Q: What surface of the target does the binder cover?

A: The target is the bacterial flagellar secretion chaperone FliS, and the binder lies across a mostly helical patch where nonpolar side chains are flanked by acidic ones. The structures are computed rather than measured, and so is every effect on binding, which is inferred from how the modelled interfaces rate.

Q: Here is the target: MFNQGVRAYAQVKVETAVTTANPVQLVVLLYEGAISAIASAKGEMERRNIAEKARLINKAIDIIEGLRNALEFNQGGEIAVSLNDLYLYMIQRLSTANLKNDPALLEEVSGLLTEILGAWETLAQSREGADEAAAAAPPTTSGSIASRA

And here is the starting binder: SLEEEALMQIMLIIMNFKERQAIIKGSKNKEKLKKIRKEFVSLYKSKKASFEEMLEIFEEFISVVKED

Predicted starting complex, target first:
Amino acid sequence: MFNQGVRAYAQVKVETAVTTANPVQLVVLLYEGAISAIASAKGEMERRNIAEKARLINKAIDIIEGLRNALEFNQGGEIAVSLNDLYLYMIQRLSTANLKNDPALLEEVSGLLTEILGAWETLAQSREGADEAAAAAPPTTSGSIASRA
Amino acid sequence: SLEEEALMQIMLIIMNFKERQAIIKGSKNKEKLKKIRKEFVSLYKSKKASFEEMLEIFEEFISVVKED
Repeated sequence: MFNQGVRAYAQVKVETAVTTANPVQLVVLLYEGAISAIASAKGEMERRNIAEKARLINKAIDIIEGLRNALEFNQGGEIAVSLNDLYLYMIQRLSTANLKNDPALLEEVSGLLTEILGAWETLAQSREGADEAAAAAPPTTSGSIASRA
Repeated sequence: SLEEEALMQIMLIIMNFKERQAIIKGSKNKEKLKKIRKEFVSLYKSKKASFEEMLEIFEEFISVVKED
């Protein structure tokens, strides 16, 4: 049980990383990408650039869907189920924000992502692997997607 | 371990979120959820409970959420 939840969350699709130190750093990058896309979408919403706002919201949704699909329900226990529910909530709030042009819903999702990112950053901060991001040594076994071709 | 620490932080974030949703929905269980979360926080801060015990408290919390 102890390591099963971590393995479930480590299965994350990453667009560009050829080698990374560990799957947790990949999750951090995905969280940061989603938060950045939401922030940009909020700016485009304020400028009433509907097409670019929608593209950026959809980018954030795609990232969160990727995080959700990486969860391993067979072994993740209640933490994986609860994270799945939270990701689905975020996707629904982002969709509603896009439909209604409601920046408060963007802020809500960004806040949730930022809180969870703090937990992943704690895990990613490893003294033993922190030398200039020794990205060639993944900490997980099978089921981890360290990169995407 | 760092993995358990991150999972405990995530559990607490989920509990805070679910409790807030229960308050918004007017759930009859919101006070029970608050009590379980406070027990979790107390044990986390005191470091008196193992990760497995903390996970059991989290699972109890979620079971109460599912009763709604």

How do they meet?

A: The binder's first helix sets Ile10, Ile13, Ile14 and Phe17 against a stretch of the target that includes Leu83, Leu86, Tyr89, Ile116 and Trp120. Its third helix covers the target's Glu78 and Ile79. Binder Lys18 and Lys66 form salt bridges with target Asp85 and Glu78, respectively.

Q: Each round alters the working design, the best binder so far. What does E59Q do?

A: It ranks about the same, so the swap is not kept. Although the pose shifts, Gln59 in the third helix rests against target Glu78 as the glutamate does. Removing a negative charge beside that acid brings no evident gain.

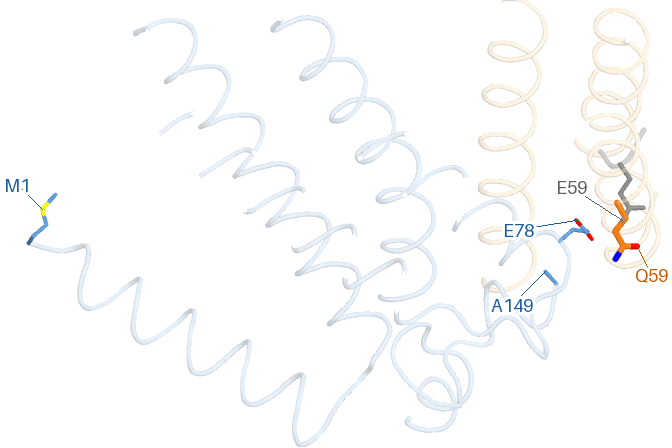
E59Q near target Glu78, with the old side chain gray, the new one orange and target residues blue. In every panel, a dashed line is a polar contact in that particular model; the description keeps to bonds found in a majority of the models.

Q: And F17Y, in the first helix?

A: That is predicted to impair binding severely. Phe17 lies against target Leu86, Tyr89 and Leu112, while the tyrosine loses Leu112 in a shifted pose. The added hydroxyl is probably hard to accommodate among these largely nonpolar neighbors.

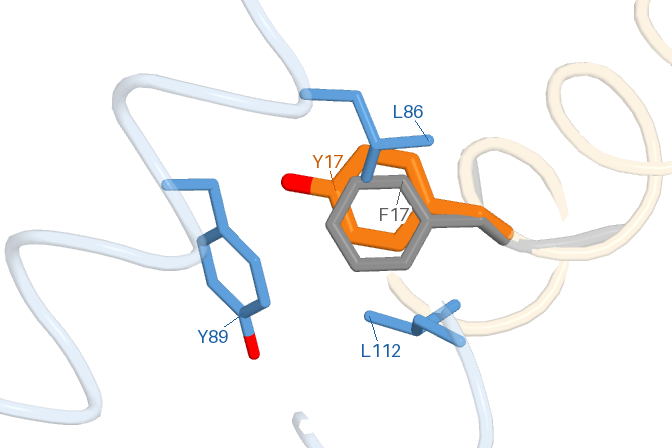
F17Y with target Leu86, Tyr89 and Leu112.

Q: What about E5Q/I62M?

A: The pair is strongly disfavored by the calculation. Binder position 5, in the first helix, has no lasting target contact either way, and Met62 touches target Glu78 just as Ile62 does. The pose moves, but these contacts neither explain the drop nor single out a swap.

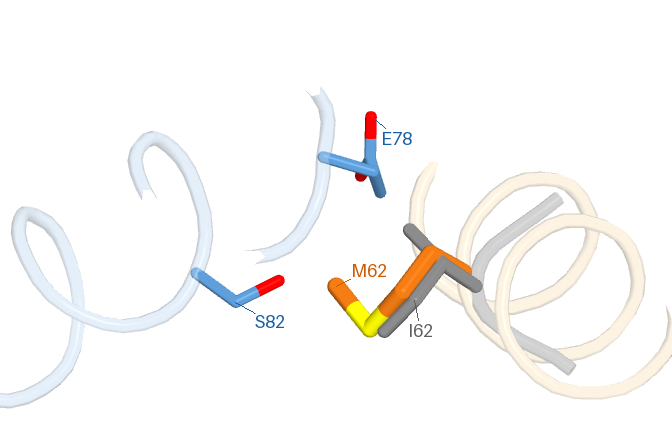
I62M with target Glu78 and Ser82.

Q: How does Q9Y fare?

A: It ranks far worse. Gln9, in the first helix, sits against target Ala119, and the tyrosine adds Gly118 as the binder shifts. A rigid ring may fit awkwardly against this part of the target helix, despite the extra contact.

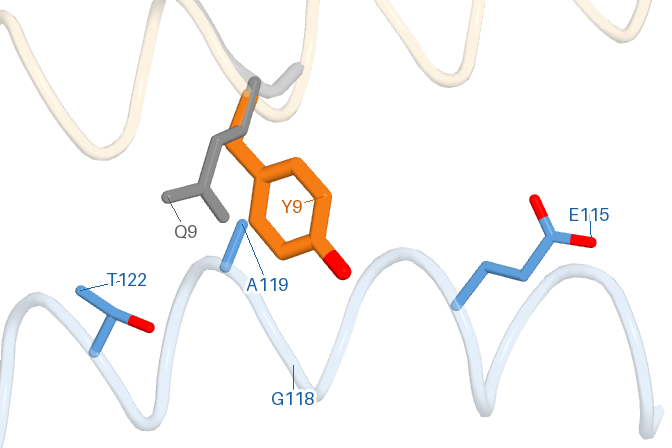
Q9Y near target Gly118, Ala119 and Thr122.

Q: And Q9R?

A: This variant is expected to be a stronger binder and becomes the working design. With a shift in pose, Arg9 keeps the Ala119 contact and hydrogen-bonds to target Thr122 and the backbone of Gly118. Its long, flexible side chain apparently delivers hydrogen-bond donors where neither glutamine nor tyrosine does.

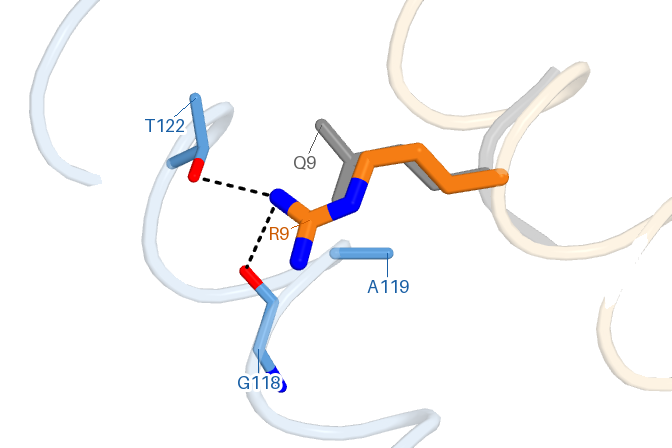
Q9R with target Gly118, Ala119 and Thr122.

Q: With Arg9 in place, what comes of I10Q/F17Y?

A: It is predicted to diminish binding sharply. In the working design, Ile10 meets target Ala119 and Trp120, and Phe17 meets Leu86 and Tyr89. The variant cannot be placed reliably, so its contacts are unknown. Both swaps bring polar groups to nonpolar surfaces, but F17Y fares badly alone, so the glutamine's share is unclear.

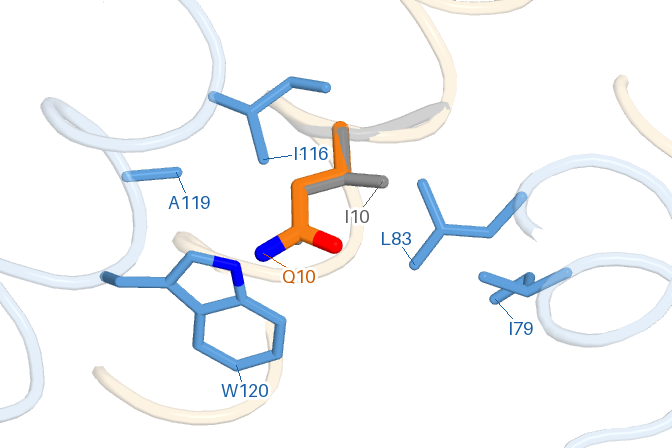
I10Q, laid onto the earlier design's pose, near target Leu83, Ala119 and Trp120.

Q: What happens with K18L?

A: The calculation disfavors it heavily. Lys18, in the first helix, pairs with target Asp85, whereas leucine finds no consistent partner. Losing a positive, polar side chain beside that acid plausibly contributes.

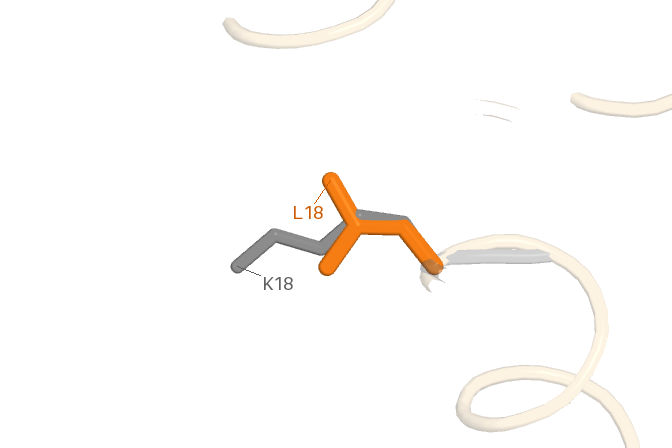
K18L, with the old binder laid onto the new pose and no target residue close enough to draw.

Q: And I62D?

A: The result is expected to be a weaker binder. Ile62, in the third helix, only grazes target Glu78 and Ser82. Aspartate hydrogen-bonds to Ser82 but brings its negative charge close to Glu78. Binder Lys18 trades its Asp85 salt bridge for a hydrogen bond to Ser82, Phe58 also reaches Ser82, and Arg9 loses its bond to Gly118. Repulsion and the lost bonds seem to outweigh the gains.

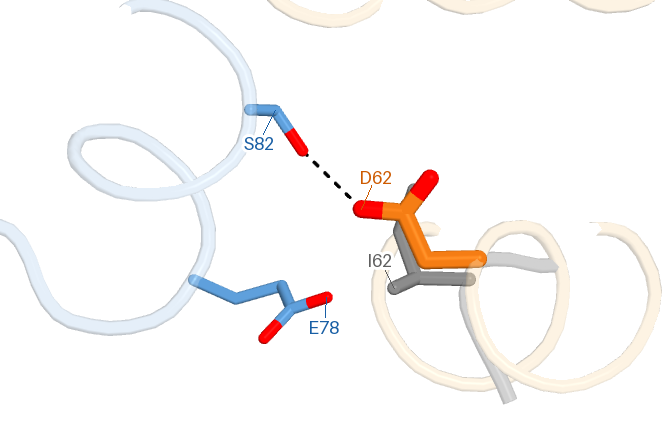
I62D with target Glu78 and Ser82.

Q: What does L55T do?

A: Predicted binding is essentially unchanged, and Leu55 stays. That third-helix leucine touches target Ile79, while threonine makes no regular contact, so this packing looks dispensable. The shifted pose also lacks the salt bridge from Lys18 to Asp85, which cautions against attributing the whole K18L penalty to that bridge.

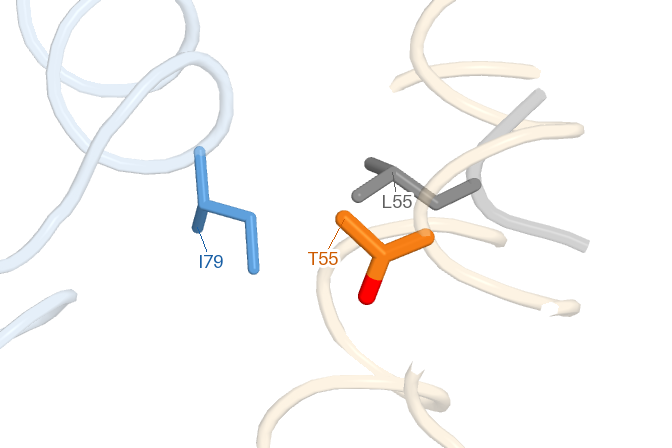
L55T near target Ile79.

Q: How about L2A/E3L, at the start of the first helix?

A: Together they are predicted to boost binding, and both enter the working design. Beforehand, Leu2 touches target Ser126, while Glu3 lies on Leu123 and forms a salt bridge with Arg127. Afterward, Ala2 rests against target Glu128, Leu3 lies on Leu123, and both make backbone hydrogen bonds with Glu128. Those bonds and a more nonpolar partner for Leu123 may more than repay the lost salt bridge, though neither swap can be credited alone.

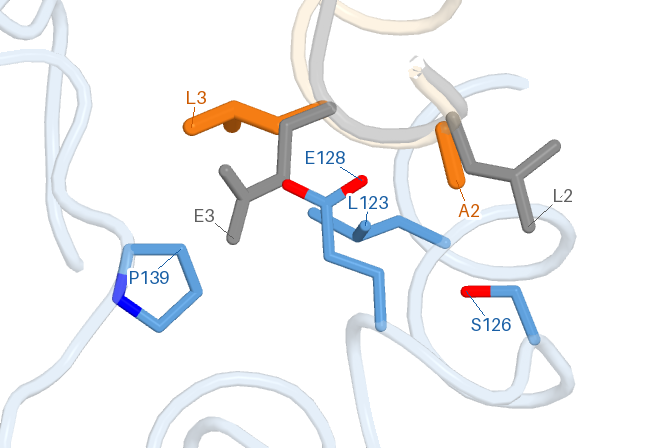
L2A/E3L, with the old binder laid onto the new pose, near target Leu123, Ser126 and Glu128.

Q: From there, what about A2V?

A: It ranks neither better nor worse, so Ala2 remains. Valine gives up the packing and backbone bond with target Glu128 and settles against Leu123 and Ser126. This end of the helix seems to have alternative, comparable ways to sit.

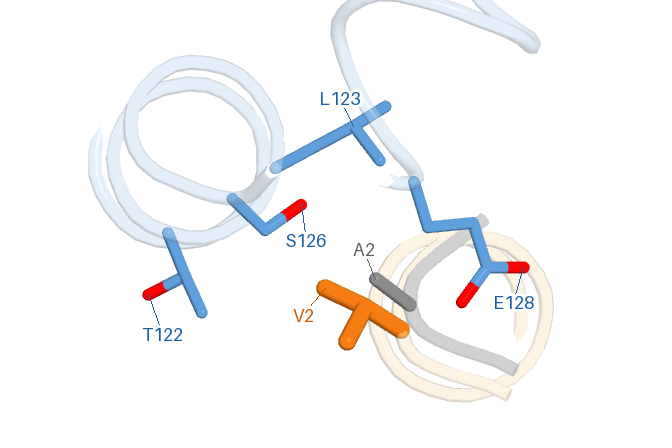
A2V with target Leu123, Ser126 and Glu128.

Q: And I13N/I62V?

A: The combination is expected to be a much weaker binder. Ile13 packs against target Glu115 and Ile116, and Ile62 brushes Glu78 and Ser82, but the variant has no trustworthy pose. Losing nonpolar cover over Ile116 is a plausible cause, though the valine cannot be excluded.

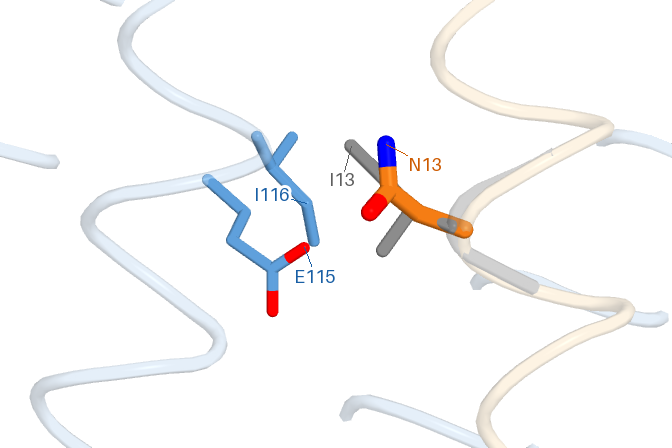
I13N, laid onto the earlier design's pose, near target Glu115 and Ile116.

Q: What is the outcome of I14Y?

A: It is predicted to impair binding. Ile14 sits against target Ser82 and Leu83. Tyrosine keeps Ser82, reaches Leu86 and hydrogen-bonds to Asp85, but leaves Leu83. The new bond apparently does not make up for the compact nonpolar fit.

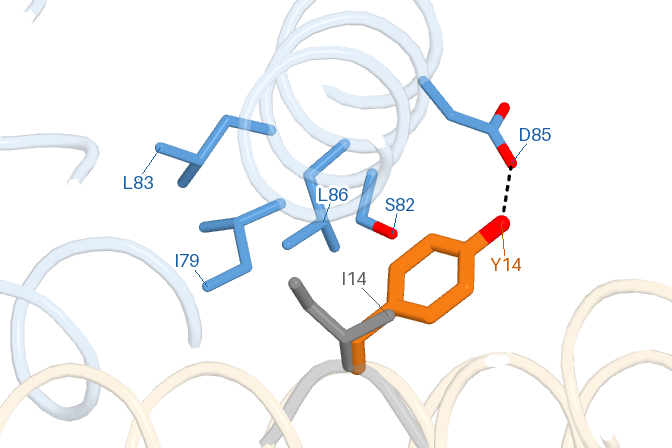
I14Y with target Ser82, Leu83, Asp85 and Leu86.

Q: What about L7V/F17K?

A: That ranks much worse. The binder adopts a different pose, with position 7 in the first helix moving from target Phe2 to Ile79 and Leu86. Lys17 lies by target Glu108, away from the phenylalanine's site at Leu86, Tyr89 and Leu112. A charge probably suits that site poorly, consistent with F17Y, but the swaps' effects are not separated.

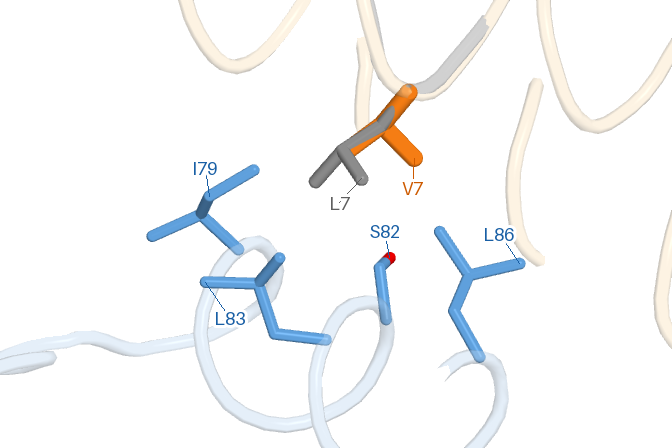
L7V, with the old binder laid onto the new pose, near target Ile79 and Leu86.

Q: And I10W?

A: Binding is predicted to diminish greatly. Ile10 nestles among target Leu83, Ile116, Ala119 and Trp120, whereas tryptophan retains only Ala119 and Trp120. The large ring is likely too bulky to enter as deeply.

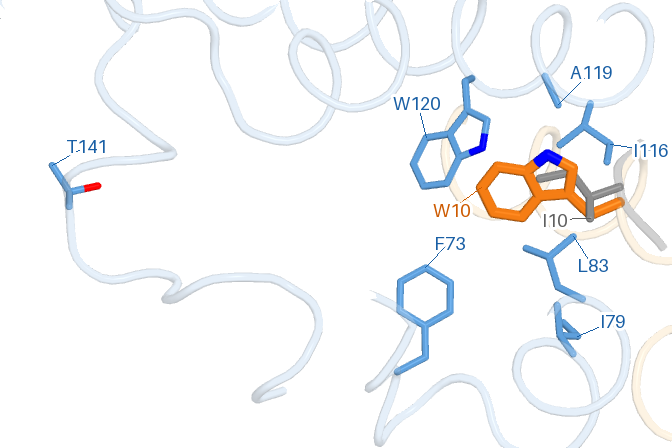
I10W among target Leu83, Ile116, Ala119 and Trp120.

Q: How does E59K compare?

A: The calculation shows no real preference, and Glu59 stays. Lysine touches target Glu78 without forming a salt bridge, and binder Phe58 gains contact with Ser82. With negative, neutral and positive residues all comparable, charge appears to matter little here.

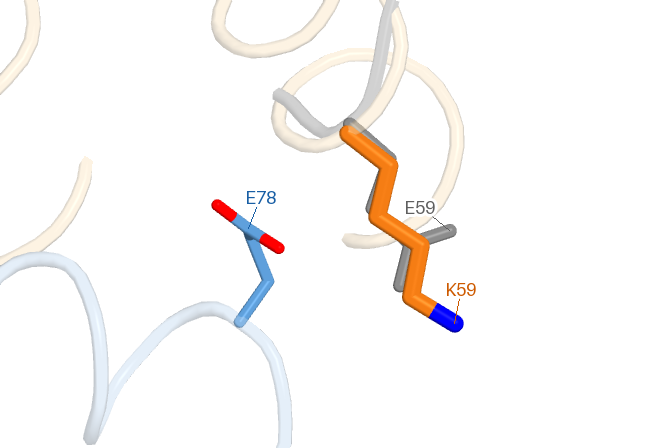
E59K beside target Glu78.

Q: And M11A?

A: It ranks about level and is not adopted. Alanine still touches target Ile79 from the first helix, and Phe58 again picks up Ser82. Methionine's extra length seems unnecessary.

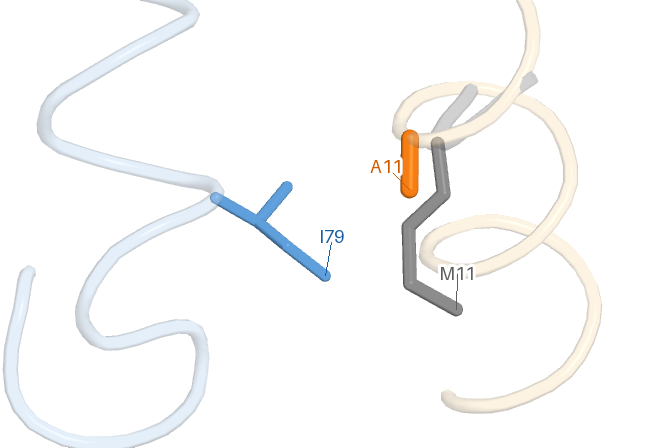
M11A beside target Ile79.

Q: Which design comes out best overall?

A: The one carrying L2A/E3L/Q9R, which ranks far better than the start and has a confidently predicted interface.

Its sequence is: SALEEALMRIMLIIMNFKERQAIIKGSKNKEKLKKIRKEFVSLYKSKKASFEEMLEIFEEFISVVKED

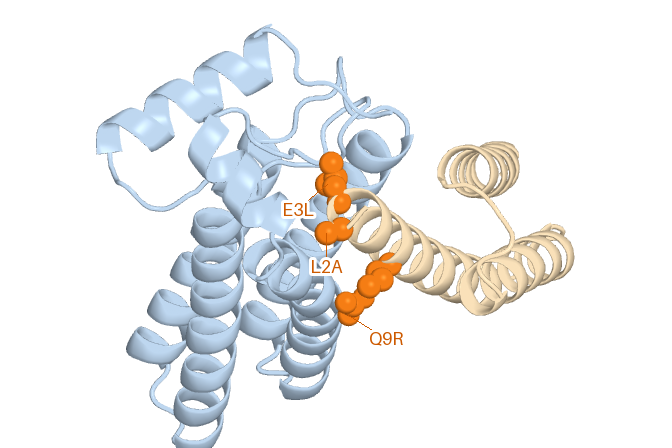
The final complex, with the target pale blue, the binder pale orange and the side chains changed by L2A/E3L/Q9R as orange spheres.

Q: So what does this target want from a binder?

A: The predictions favor a closely fitted nonpolar face on the first helix: isoleucine at 10 and 14 around target Leu83, phenylalanine at 17 against Leu86, Tyr89 and Leu112, and probably isoleucine at 13 over Ile116. Around that core, they favor Arg9 bonding to target Gly118 and Thr122, Lys18 near Asp85, and Ala2 with Leu3 by Leu123 and Glu128. Binder positions 11, 55 and 59 tolerate the swaps tried, as does position 2 with valine. The predictions argue against bulky rings at 9, 10 and 14, polar additions at 17, leucine at 18, and an acid at 62 beside the target's Glu78.